The target was the bacterial enamine deaminase RidA, and the binder was a nanobody, numbered here sequentially along its chain. All structures and binding outcomes described below were computed, not measured.

Target sequence: MSISEVYSKKLNTPLGVFSQAIKVTDPKELLFVSGLTSRAPSGEVVGVGDVKVQTETILENMKSILEEAGGSLADIVKLTVFIRDMEQFDDIHEVRKRYFSAPLPASSMFEVSRLVDKELLIEIEAIAAIGQSGR

Starting nanobody: QVQLVESGGGLVQPGGSLRLSCAASRSISRVLAAGWYRQAPGKERESVASHFLKKLTEYADSVKGRFTISRDNAKNTVYLQMNSLKPEDTAVYYCTTQDYSSNLGSWGQGTQVTVSS

Here is the predicted structure of the unmutated complex.
């Protein structure tokens, strides 16, 4: 398996924590991670009013799911990020930068009118490619 | 469609300073990211500095502590203050603004910075 960035010079270079595209060749397994929110195992919302804490909680929970599947955050090839308020972009970007390194996942970010619980500020789903060959 | 015009380049001695300006034809108050890239002869274009929606900034390791990016939304202008310039900073500097999620952005025509002793 190989994971590589695909880049076109006809587009601007991304300034955020993402790649223009990620190509996966010969993946052994694909993992589809459901949208995660900032919840403790009890179901309680962690970090009410704090998008940085919520983003951190989501990414730590995502790391745990990937570990159960035999992978890591480095195996994520696509993120989809749903947020309540685009004015919180800088805080979310700063957290994401701490959790990902090159090659960065492909990513989309959307402002949505609501999440399931009004105290949730962010939700993240992911696709990971897990393999052992070529590494 | 946003038009970007870079200015402020020129010839400077090592240790000198320049301030680059990037004037946008439309409001930049809702632009998620604005940045400066540079391309030296025979090299790939590389990120130099980024300014995000509010006050978050990021710099390439090679310029950190010497360069400062800022933006003035009232003037629709992005700046790059370059201090302690070195010959390896010689390049064409390009300004860009982009929507984070769409990869759609604008690209300036560039301004030449030459640092020579």
């Amino acid at each position: 398996m190989s994971i590589s960035e695909v880049y076109s010079k006809k587009l601007n270079t991304p300034l955020g924590v993402f790649s223009q595209a990620i190509k996966v060749t010969d993946p052994k397994e694909l993992l589809f991670v459901s949208g995660l929110t900032s919840r403790a195992p009890s179901g309680e919302v962690v970090g009410v009013g704090d998008v940085k804490v919520q983003t951190e909680t989501i990414l730590e929970n995502m790391k745990s799911i990937l570990e159960e599947a035999g992978g890591s955050l480095a195996d994520i090839v696509k993120l989809t990020v749903f947020i309540r308020d685009m004015e919180q972009f800088d805080d979310i970007h700063e957290v994401r930068k701490r959790y990902f390194s090159a090659p960065l996942p492909a990513s989309s970010m959307f402002e949505v009118s609501r999440l399931v619980d009004k105290e949730l500020l962010i939700e993240i789903e992911a696709i990971a490619a897990i393999g052992q060959s070529g590494r | 469609q946003v038009q970007l015009v870079e200015s402020g380049g020129g010839l400077v001695q090592p240790g000198g300073s320049l301030r680059l300006s990037c004037a946008a034809s439309r409001s930049i108050s809702r632009v998620l990211a604005a940045g400066w890239y540079r391309q030296a002869p025979g090299k790939e274009r590389e990120s130099v500095a980024s300014h995000f929606l509010k006050k978050l900034t990021e710099y390439a390791d090679s310029v950190k502590g010497r360069f400062t990016i800022s933006r003035d939304n009232a003037k629709n202008t992005v700046y790059l203050q370059m201090n302690s310039l070195k010959p390896e900073d010689t390049a064409v500097y390009y300004c860009t603004t982009q929507d984070y999620s769409s990869n759609l952005g604008s690209w300036g025509q560039g301004t030449q910075v030459t640092v020579s002793s």

The site on RidA comprised a loop running from Leu11 to Gln20, a strand bearing Ser107 to Met109, and the stretch from Met86 to Lys97, largely helical, where Phe89 and His93 lay among charged residues. Each design was built on the best so far, the incumbent, and compared with it.

## Design 1

The binder received leucine in place of Gly35, tryptophan in place of Tyr100 and alanine in place of Ser106. The old residues only grazed the target's Leu15, Met109 and Asn12, respectively. The variant was predicted to perform far worse than the starting nanobody. No reliable pose emerged, and such faint contacts did not explain the loss.

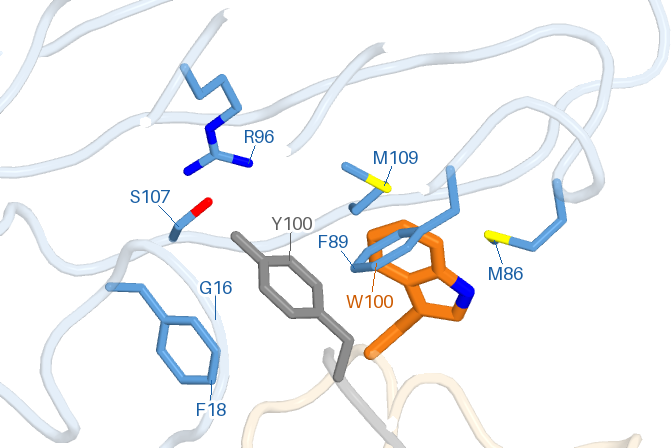
Tryptophan in place of Tyr100, overlaid on the earlier pose near the target's Phe18, Phe89 and Met109, with the old side chain gray, the new one orange and target residues blue. Here and below, any dashes link polar atoms that lie close in one sampled model; only those that persist from model to model count as bonds in the text.

## Design 2

Threonine stood in place of Leu32, leucine in place of Phe52 and histidine in place of Ser101. Leu32 had rested against the target's Met86 and Phe89, and Phe52 against Leu15, Phe89 and His93; Ser101 had no stable partner. Predicted binding was looser, and the pose was uncertain. Shrinking both hydrophobic side chains around the target's Phe89 may have been responsible.

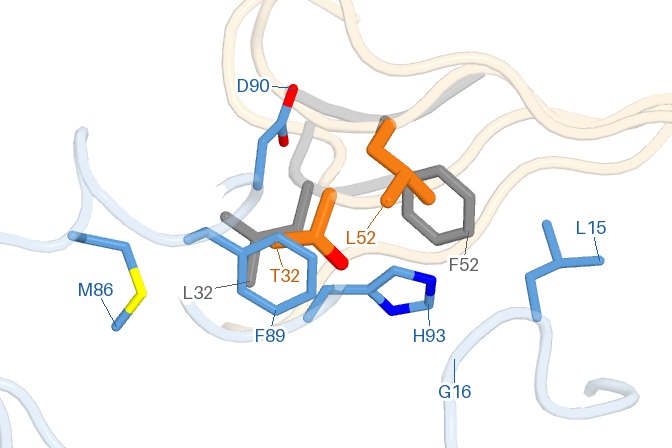
Leucine in place of Phe52 and threonine in place of Leu32, near the target's Met86, Phe89 and His93.

## Design 3

This design put leucine in place of Ala34, alanine in place of Leu56 and tryptophan in place of Tyr100. Ala34 and Tyr100 had brushed the target's Leu15 and Met109, while Leu56 lay against Asp90, His93 and Glu94. Owing to these changes, the modelled complex weakened greatly. It had no dependable pose, perhaps partly because alanine covered less of the helix.

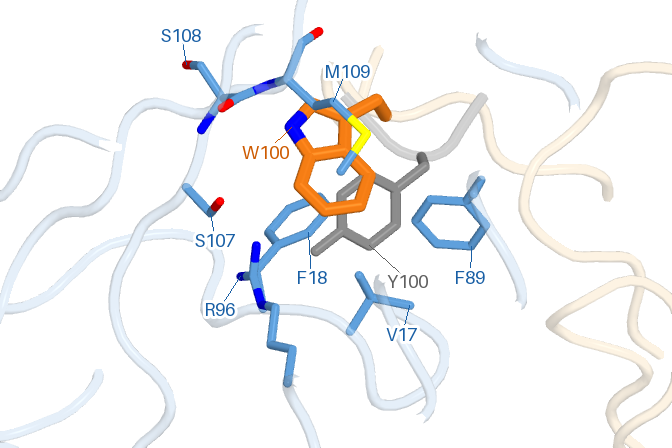
Tryptophan in place of Tyr100, near the target's Phe18, Arg96 and Met109.

## Design 4

The changes were glutamine in place of Gly35, isoleucine in place of Leu56 and leucine in place of Tyr100. Of the old residues, only Leu56, on the target's helix, had made substantial contact. The computed verdict was severe impairment. With the pose unresolved, no single change could be blamed.

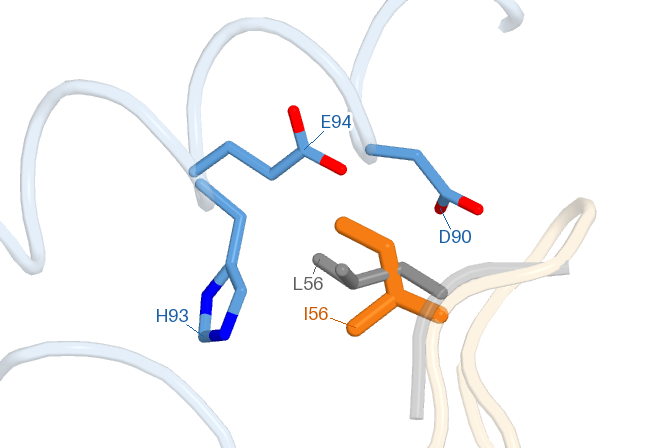
Isoleucine in place of Leu56, beside the target's Asp90, His93 and Glu94.

## Design 5

The binder took threonine in place of Phe52, histidine in place of Leu53 and serine in place of Asn103. Phe52 and Leu53 had both touched the target's Phe89, Leu53 also met Glu87 and Asp90, and Asn103 skimmed the loop. Against the incumbent, the variant likely lost on binding by a wide margin. No convincing pose was found; polar replacements plausibly suited Phe89 poorly.

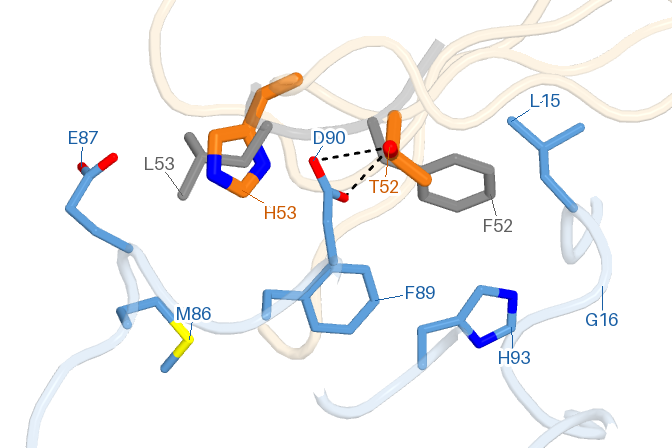
Histidine in place of Leu53 and threonine in place of Phe52, near the target's Glu87, Phe89 and His93.

## Design 6

The sole change was glycine in place of Lys55, a CDR2 residue whose backbone hydrogen-bonded to the target's Asp90. The variant was predicted to perform better and became the incumbent. The backbone bond survived, and the binder's Arg45 gained a hydrogen bond to the target's Tyr7, although some packing on Leu15, Glu87 and Phe89 was lost. Glycine's conformational freedom may have eased the turn that presented this backbone to Asp90.

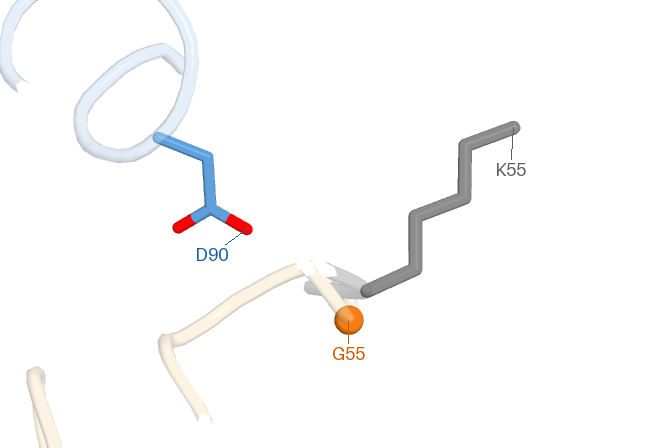
Glycine in place of Lys55, beside the target's Asp90.

## Design 7

Glutamine was introduced in place of Phe52, methionine in place of Thr96 and histidine in place of Thr97. The old residues had contacted, in order, the target's Phe89 and His93, its Leu15, and its Asn12. Modelled binding was much looser, with no trustworthy pose. Loss of aromatic packing at position 52 was one possible cause.

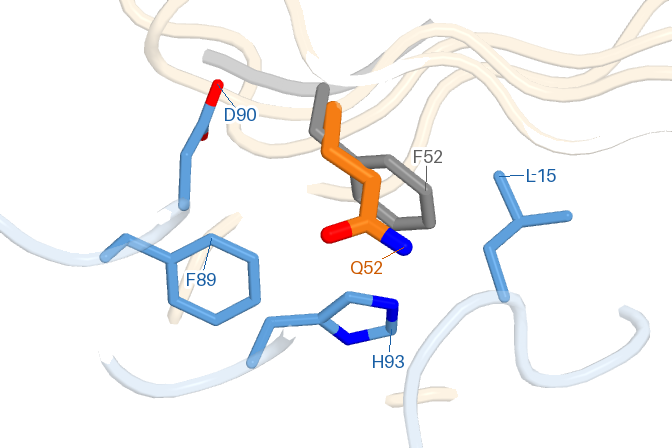
Glutamine in place of Phe52, overlaid on the earlier pose near the target's Phe89 and His93.

## Design 8

This design carried tyrosine in place of Leu32, arginine in place of Gly55 and lysine in place of Leu104. Leu32 had touched the target's Met86 and Phe89, Gly55 had bonded to Asp90, and Leu104 had leaned on Leu11. With these changes, the predicted complex weakened. Arg55 formed salt bridges with the target's Asp91 and Glu94 but approached its like-charged Lys52, while the Met86 and Leu11 contacts disappeared. The new ion pairs apparently did not repay the combined costs.

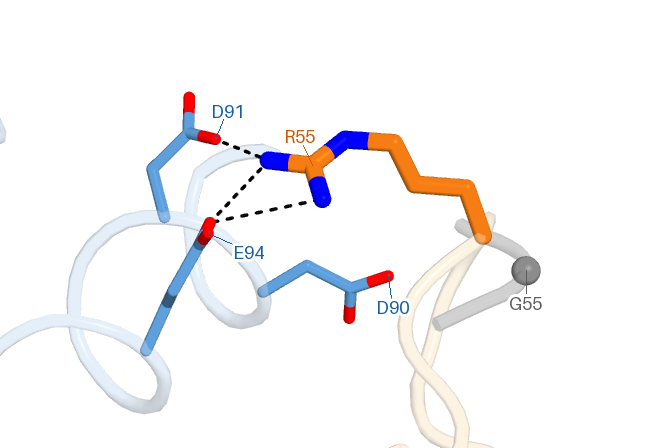
Arginine in place of Gly55, near the target's Asp90, Asp91 and Glu94.

## Design 9

The changes were isoleucine in place of Ala33, tyrosine in place of Asp99 and serine in place of Leu104. Ala33 had lain against the target's Leu15 and Leu104 against Leu11; Asp99 had no steady contact. The computed verdict was improvement, and all three changes were carried forward. Ile33 reached the target's Phe89 as well as Leu15, Ser104 bonded through its backbone to Asn12, and Tyr99 remained unengaged. Fuller hydrophobic packing may have helped, though no change was tested alone.

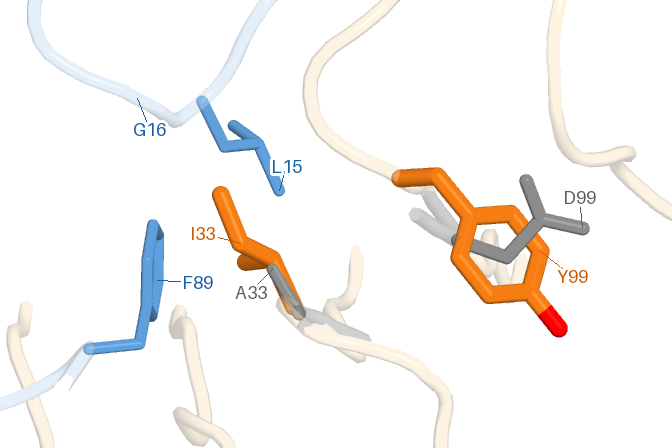
Isoleucine in place of Ala33 and tyrosine in place of Asp99, with the target's Leu15, Gly16 and Phe89.

## Design 10

The binder received arginine in place of Ile33, tyrosine in place of Glu58 and lysine in place of Tyr100. Ile33 had spanned the target's Leu15 and Phe89, and Glu58 had paired with His93 and Lys97. Tyr100 by now nestled among the target's Gly16, Phe18, Phe89, Arg96 and Met109. The variant likely lost heavily to the incumbent on binding. No reliable pose remained, plausibly because two charges entered largely hydrophobic surroundings and a salt bridge was removed.

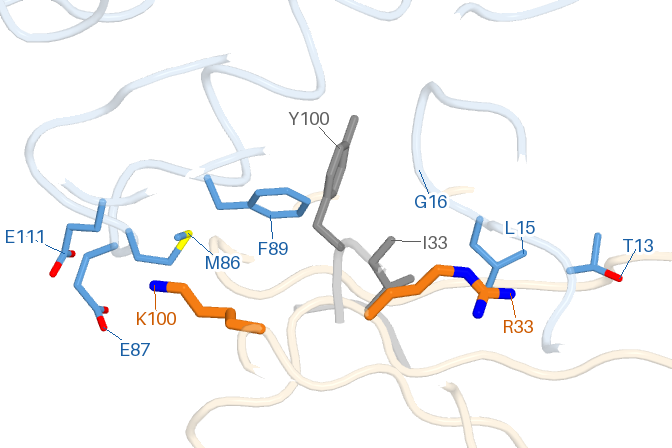
Lysine in place of Tyr100 and arginine in place of Ile33, overlaid on the earlier pose near the target's Leu15, Met86 and Phe89.

## Design 11

Isoleucine stood in place of Leu56, valine in place of Thr96 and leucine in place of Tyr100. Leu56 had covered the target's Asp90 and Glu94, Thr96 had hydrogen-bonded to Asn12, and Tyr100 to Val17 and Arg96. Predicted performance was far worse, and the pose was indeterminate. Leucine's lack of a ring and hydroxyl at position 100 may have contributed.

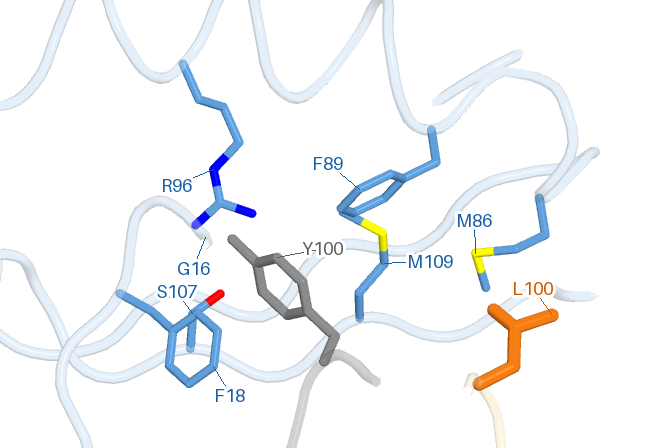
Leucine in place of Tyr100, overlaid on the earlier pose near the target's Phe18, Arg96 and Met109.

## Design 12

This design put isoleucine in place of Leu32, histidine in place of Phe52 and methionine in place of Leu53. Together the old residues had covered the target's Met86, Glu87, Phe89, Asp90 and His93. The variant was expected to bind much more loosely and gave no credible pose. Even these conservative changes may have disturbed a close fit around Phe89.

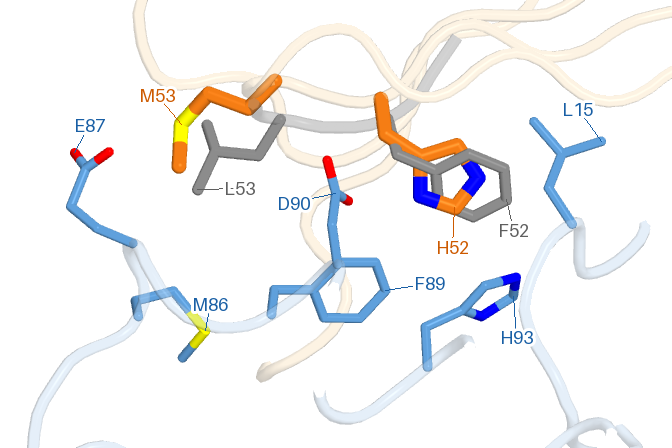
Histidine in place of Phe52 and methionine in place of Leu53, near the target's Glu87, Phe89 and His93.

## Design 13

The changes were aspartate in place of Ser50, valine in place of Thr96 and alanine in place of Ser102. Ser50 had grazed the target's Leu15, both Thr96 and Ser102 had bonded to Asn12, and Ser102 also touched Gln20. Owing to this combination, the modelled complex strengthened, and the design became the incumbent.

The pose shifted. Asp50 and Val96 made no steady contact, while Ala102 kept the target's Gln20 and bonded through its backbone to Thr13. The binder's Ile33 moved from the target's Leu15 and Phe89 onto Val17, which Tyr100 also packed against, and its Tyr37 bonded to the Leu15 backbone. The gain may have come from this reseating on the loop, but could not be assigned to one change.

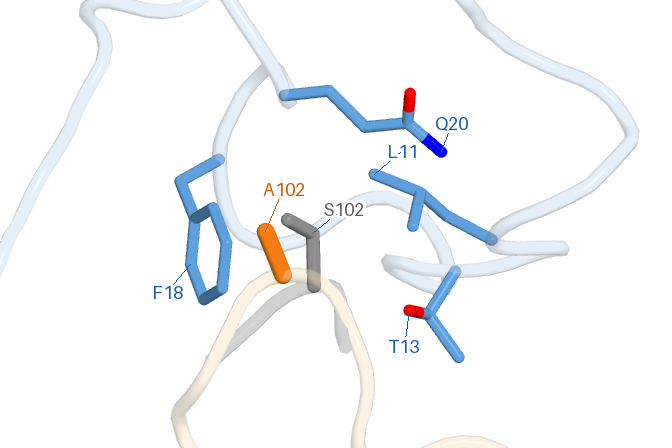
Alanine in place of Ser102, near the target's Thr13, Phe18 and Gln20.

## Design 14

The only change was methionine in place of Tyr100. The tyrosine had occupied a pocket formed by the target's Val17, Phe18, Phe89 and Ser107 to Met109, hydrogen-bonding to Arg96 and Ser107. The computed verdict was impairment. Methionine kept the hydrophobic partners but neither hydrogen bond, and the binder's Trp107 lost its bond to the target's Asn12. The pocket thus seemed to reward a polar tip as well as hydrophobic bulk.

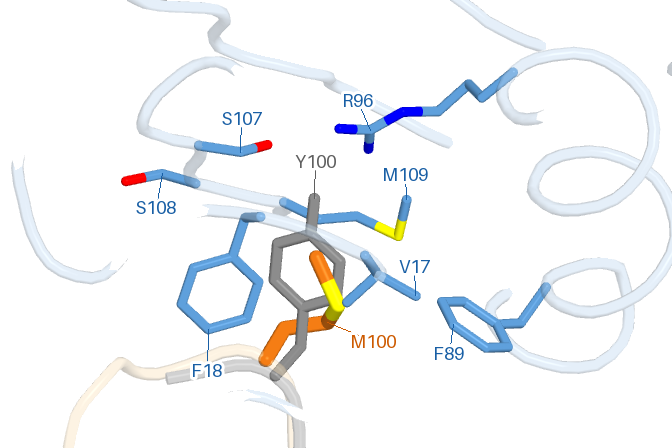
Methionine in place of Tyr100, among the target's Val17, Phe18, Phe89, Arg96 and Met109.

## Design 15

The binder took histidine in place of Tyr100, glycine in place of Ser101 and proline in place of Ala102. Tyr100 had filled the pocket, Ser101 had brushed the target's Thr13 and Phe18, and Ala102 had met Thr13 and Gln20. The variant likely lost by a large margin on binding. Pro102 made several contacts with the target's loop, but His100 retained only Met109, suggesting that the shorter ring left the pocket underfilled.

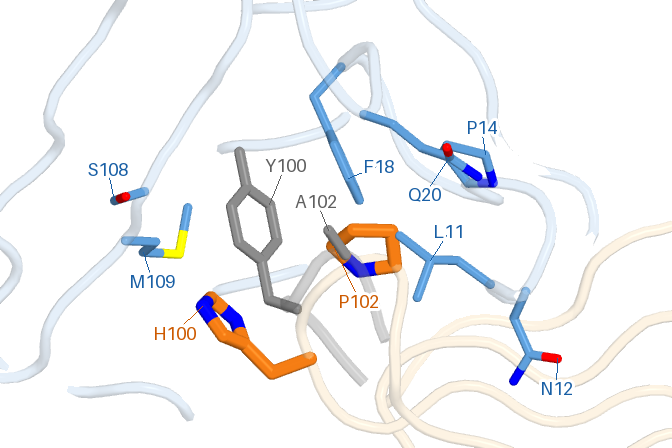
Histidine in place of Tyr100 and proline in place of Ala102, near the target's Asn12, Phe18, Gln20 and Met109.

## Design 16

Glutamine stood in place of Phe52, with alanine in place of both Gly55 and Ser104. Phe52 had pressed on the target's Phe89 and His93, Gly55 had bonded to Asp90, and Ser104 had no lasting partner. The variant was predicted to perform far worse, without a dependable pose. As in every design that replaced Phe52, its loss was a suspect but was not isolated.

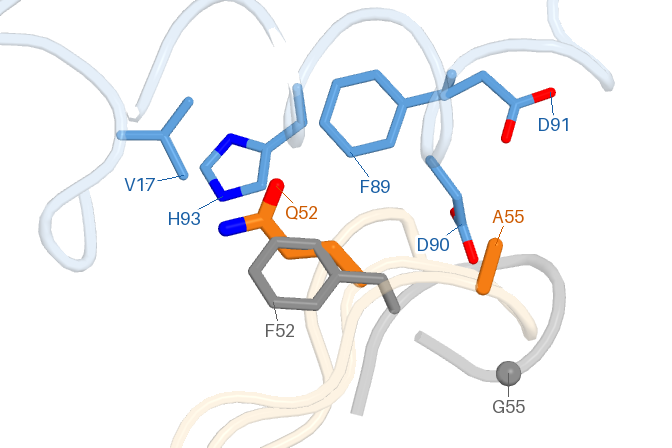
Glutamine in place of Phe52 and alanine in place of Gly55, overlaid on the earlier pose near the target's Phe89, Asp90 and His93.

## Design 17

This design carried aspartate in place of Tyr100, arginine in place of Ser104 and proline in place of Gly105. Only the pocket-bound tyrosine had steadily touched the target. Modelled binding was far looser. The pose shifted and Asp100 lost stable contact, while Pro105 met the target's Asn12 and Leu15 and Arg104 skimmed Asn12. A short, charged side chain probably could not occupy the mostly hydrophobic pocket.

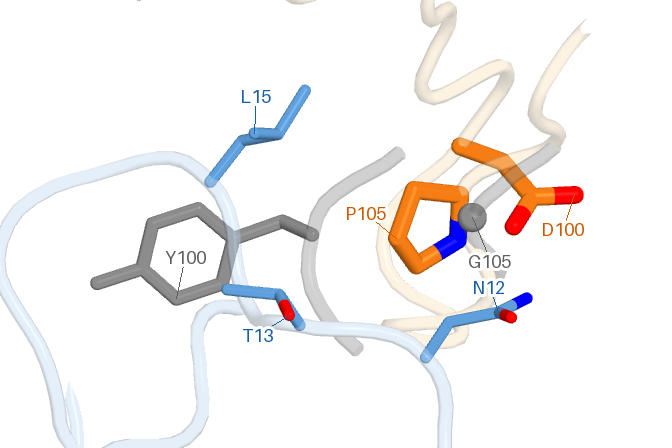
Aspartate in place of Tyr100 and proline in place of Gly105, with the old binder overlaid on the new pose near the target's Asn12, Thr13 and Leu15.

## Design 18

The single change was glycine in place of Leu56, which had packed against the target's Asp90 and Glu94 and bonded to Asp90 through its backbone. Owing to this change, the predicted complex weakened sharply. The backbone bond persisted, but the packing vanished, as did the bond from the binder's Tyr37 to the target's Leu15. Leucine's shape appeared to matter, since designs containing alanine or isoleucine here had also fared badly.

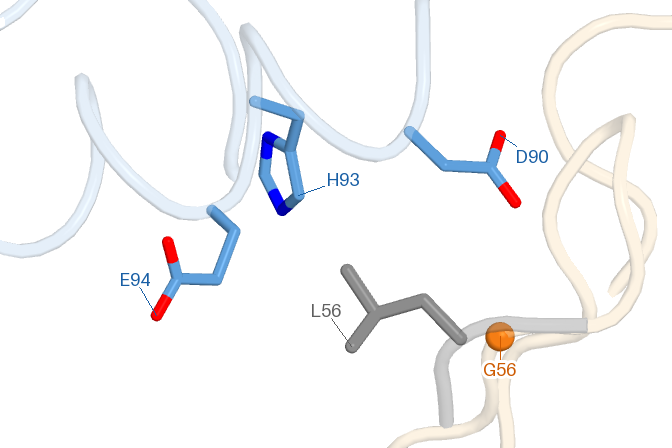
Glycine in place of Leu56, beside the target's Asp90, His93 and Glu94.

## The resulting binder

Design 13 was the best overall, combining Ile33, Asp50, Gly55, Val96, Tyr99, Ala102 and Ser104. It was predicted to bind far better than the starting nanobody, although its modelled interface was only moderately certain.

Its sequence was: QVQLVESGGGLVQPGGSLRLSCAASRSISRVLIAGWYRQAPGKERESVADHFLKGLTEYADSVKGRFTISRDNAKNTVYLQMNSLKPEDTAVYYCVTQYYSANSGSWGQGTQVTVSS

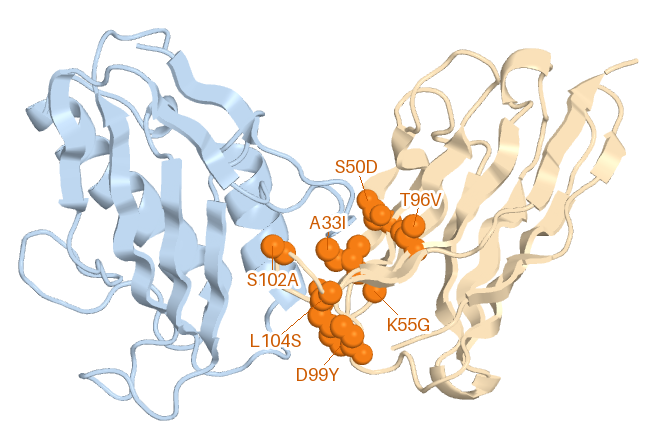
The whole final complex, with the target pale blue, the binder pale orange and side chains that differ from the start shown as orange spheres.

On the target's helical stretch, the predictions favored a CDR2 whose backbone, from positions 53 to 56, hydrogen-bonded to Asp90, with glycine at 55 and leucine at 56. The binder's Leu32 and Phe52 supplied hydrophobic cover for the target's Phe89, and its Lys54 and Glu58 complemented the target's Glu87 and Lys97. In CDR3, the predictions favored tyrosine at 100, packing among the target's Val17, Phe18, Phe89 and Met109 and bonding to Arg96 and Ser107. The best design also held the target's loop with hydrophobic Ile33, small Ala102 and hydrogen bonds from Tyr37 and Trp107.

The predictions argued most directly against removing the side chain of Leu56 or giving up the ring and hydroxyl of Tyr100. Less conclusively, because the changes came in groups, they disfavored replacing Leu32, Phe52 or Leu53, enlarging Ala34 or Gly35, and placing charge at positions 33 or 100.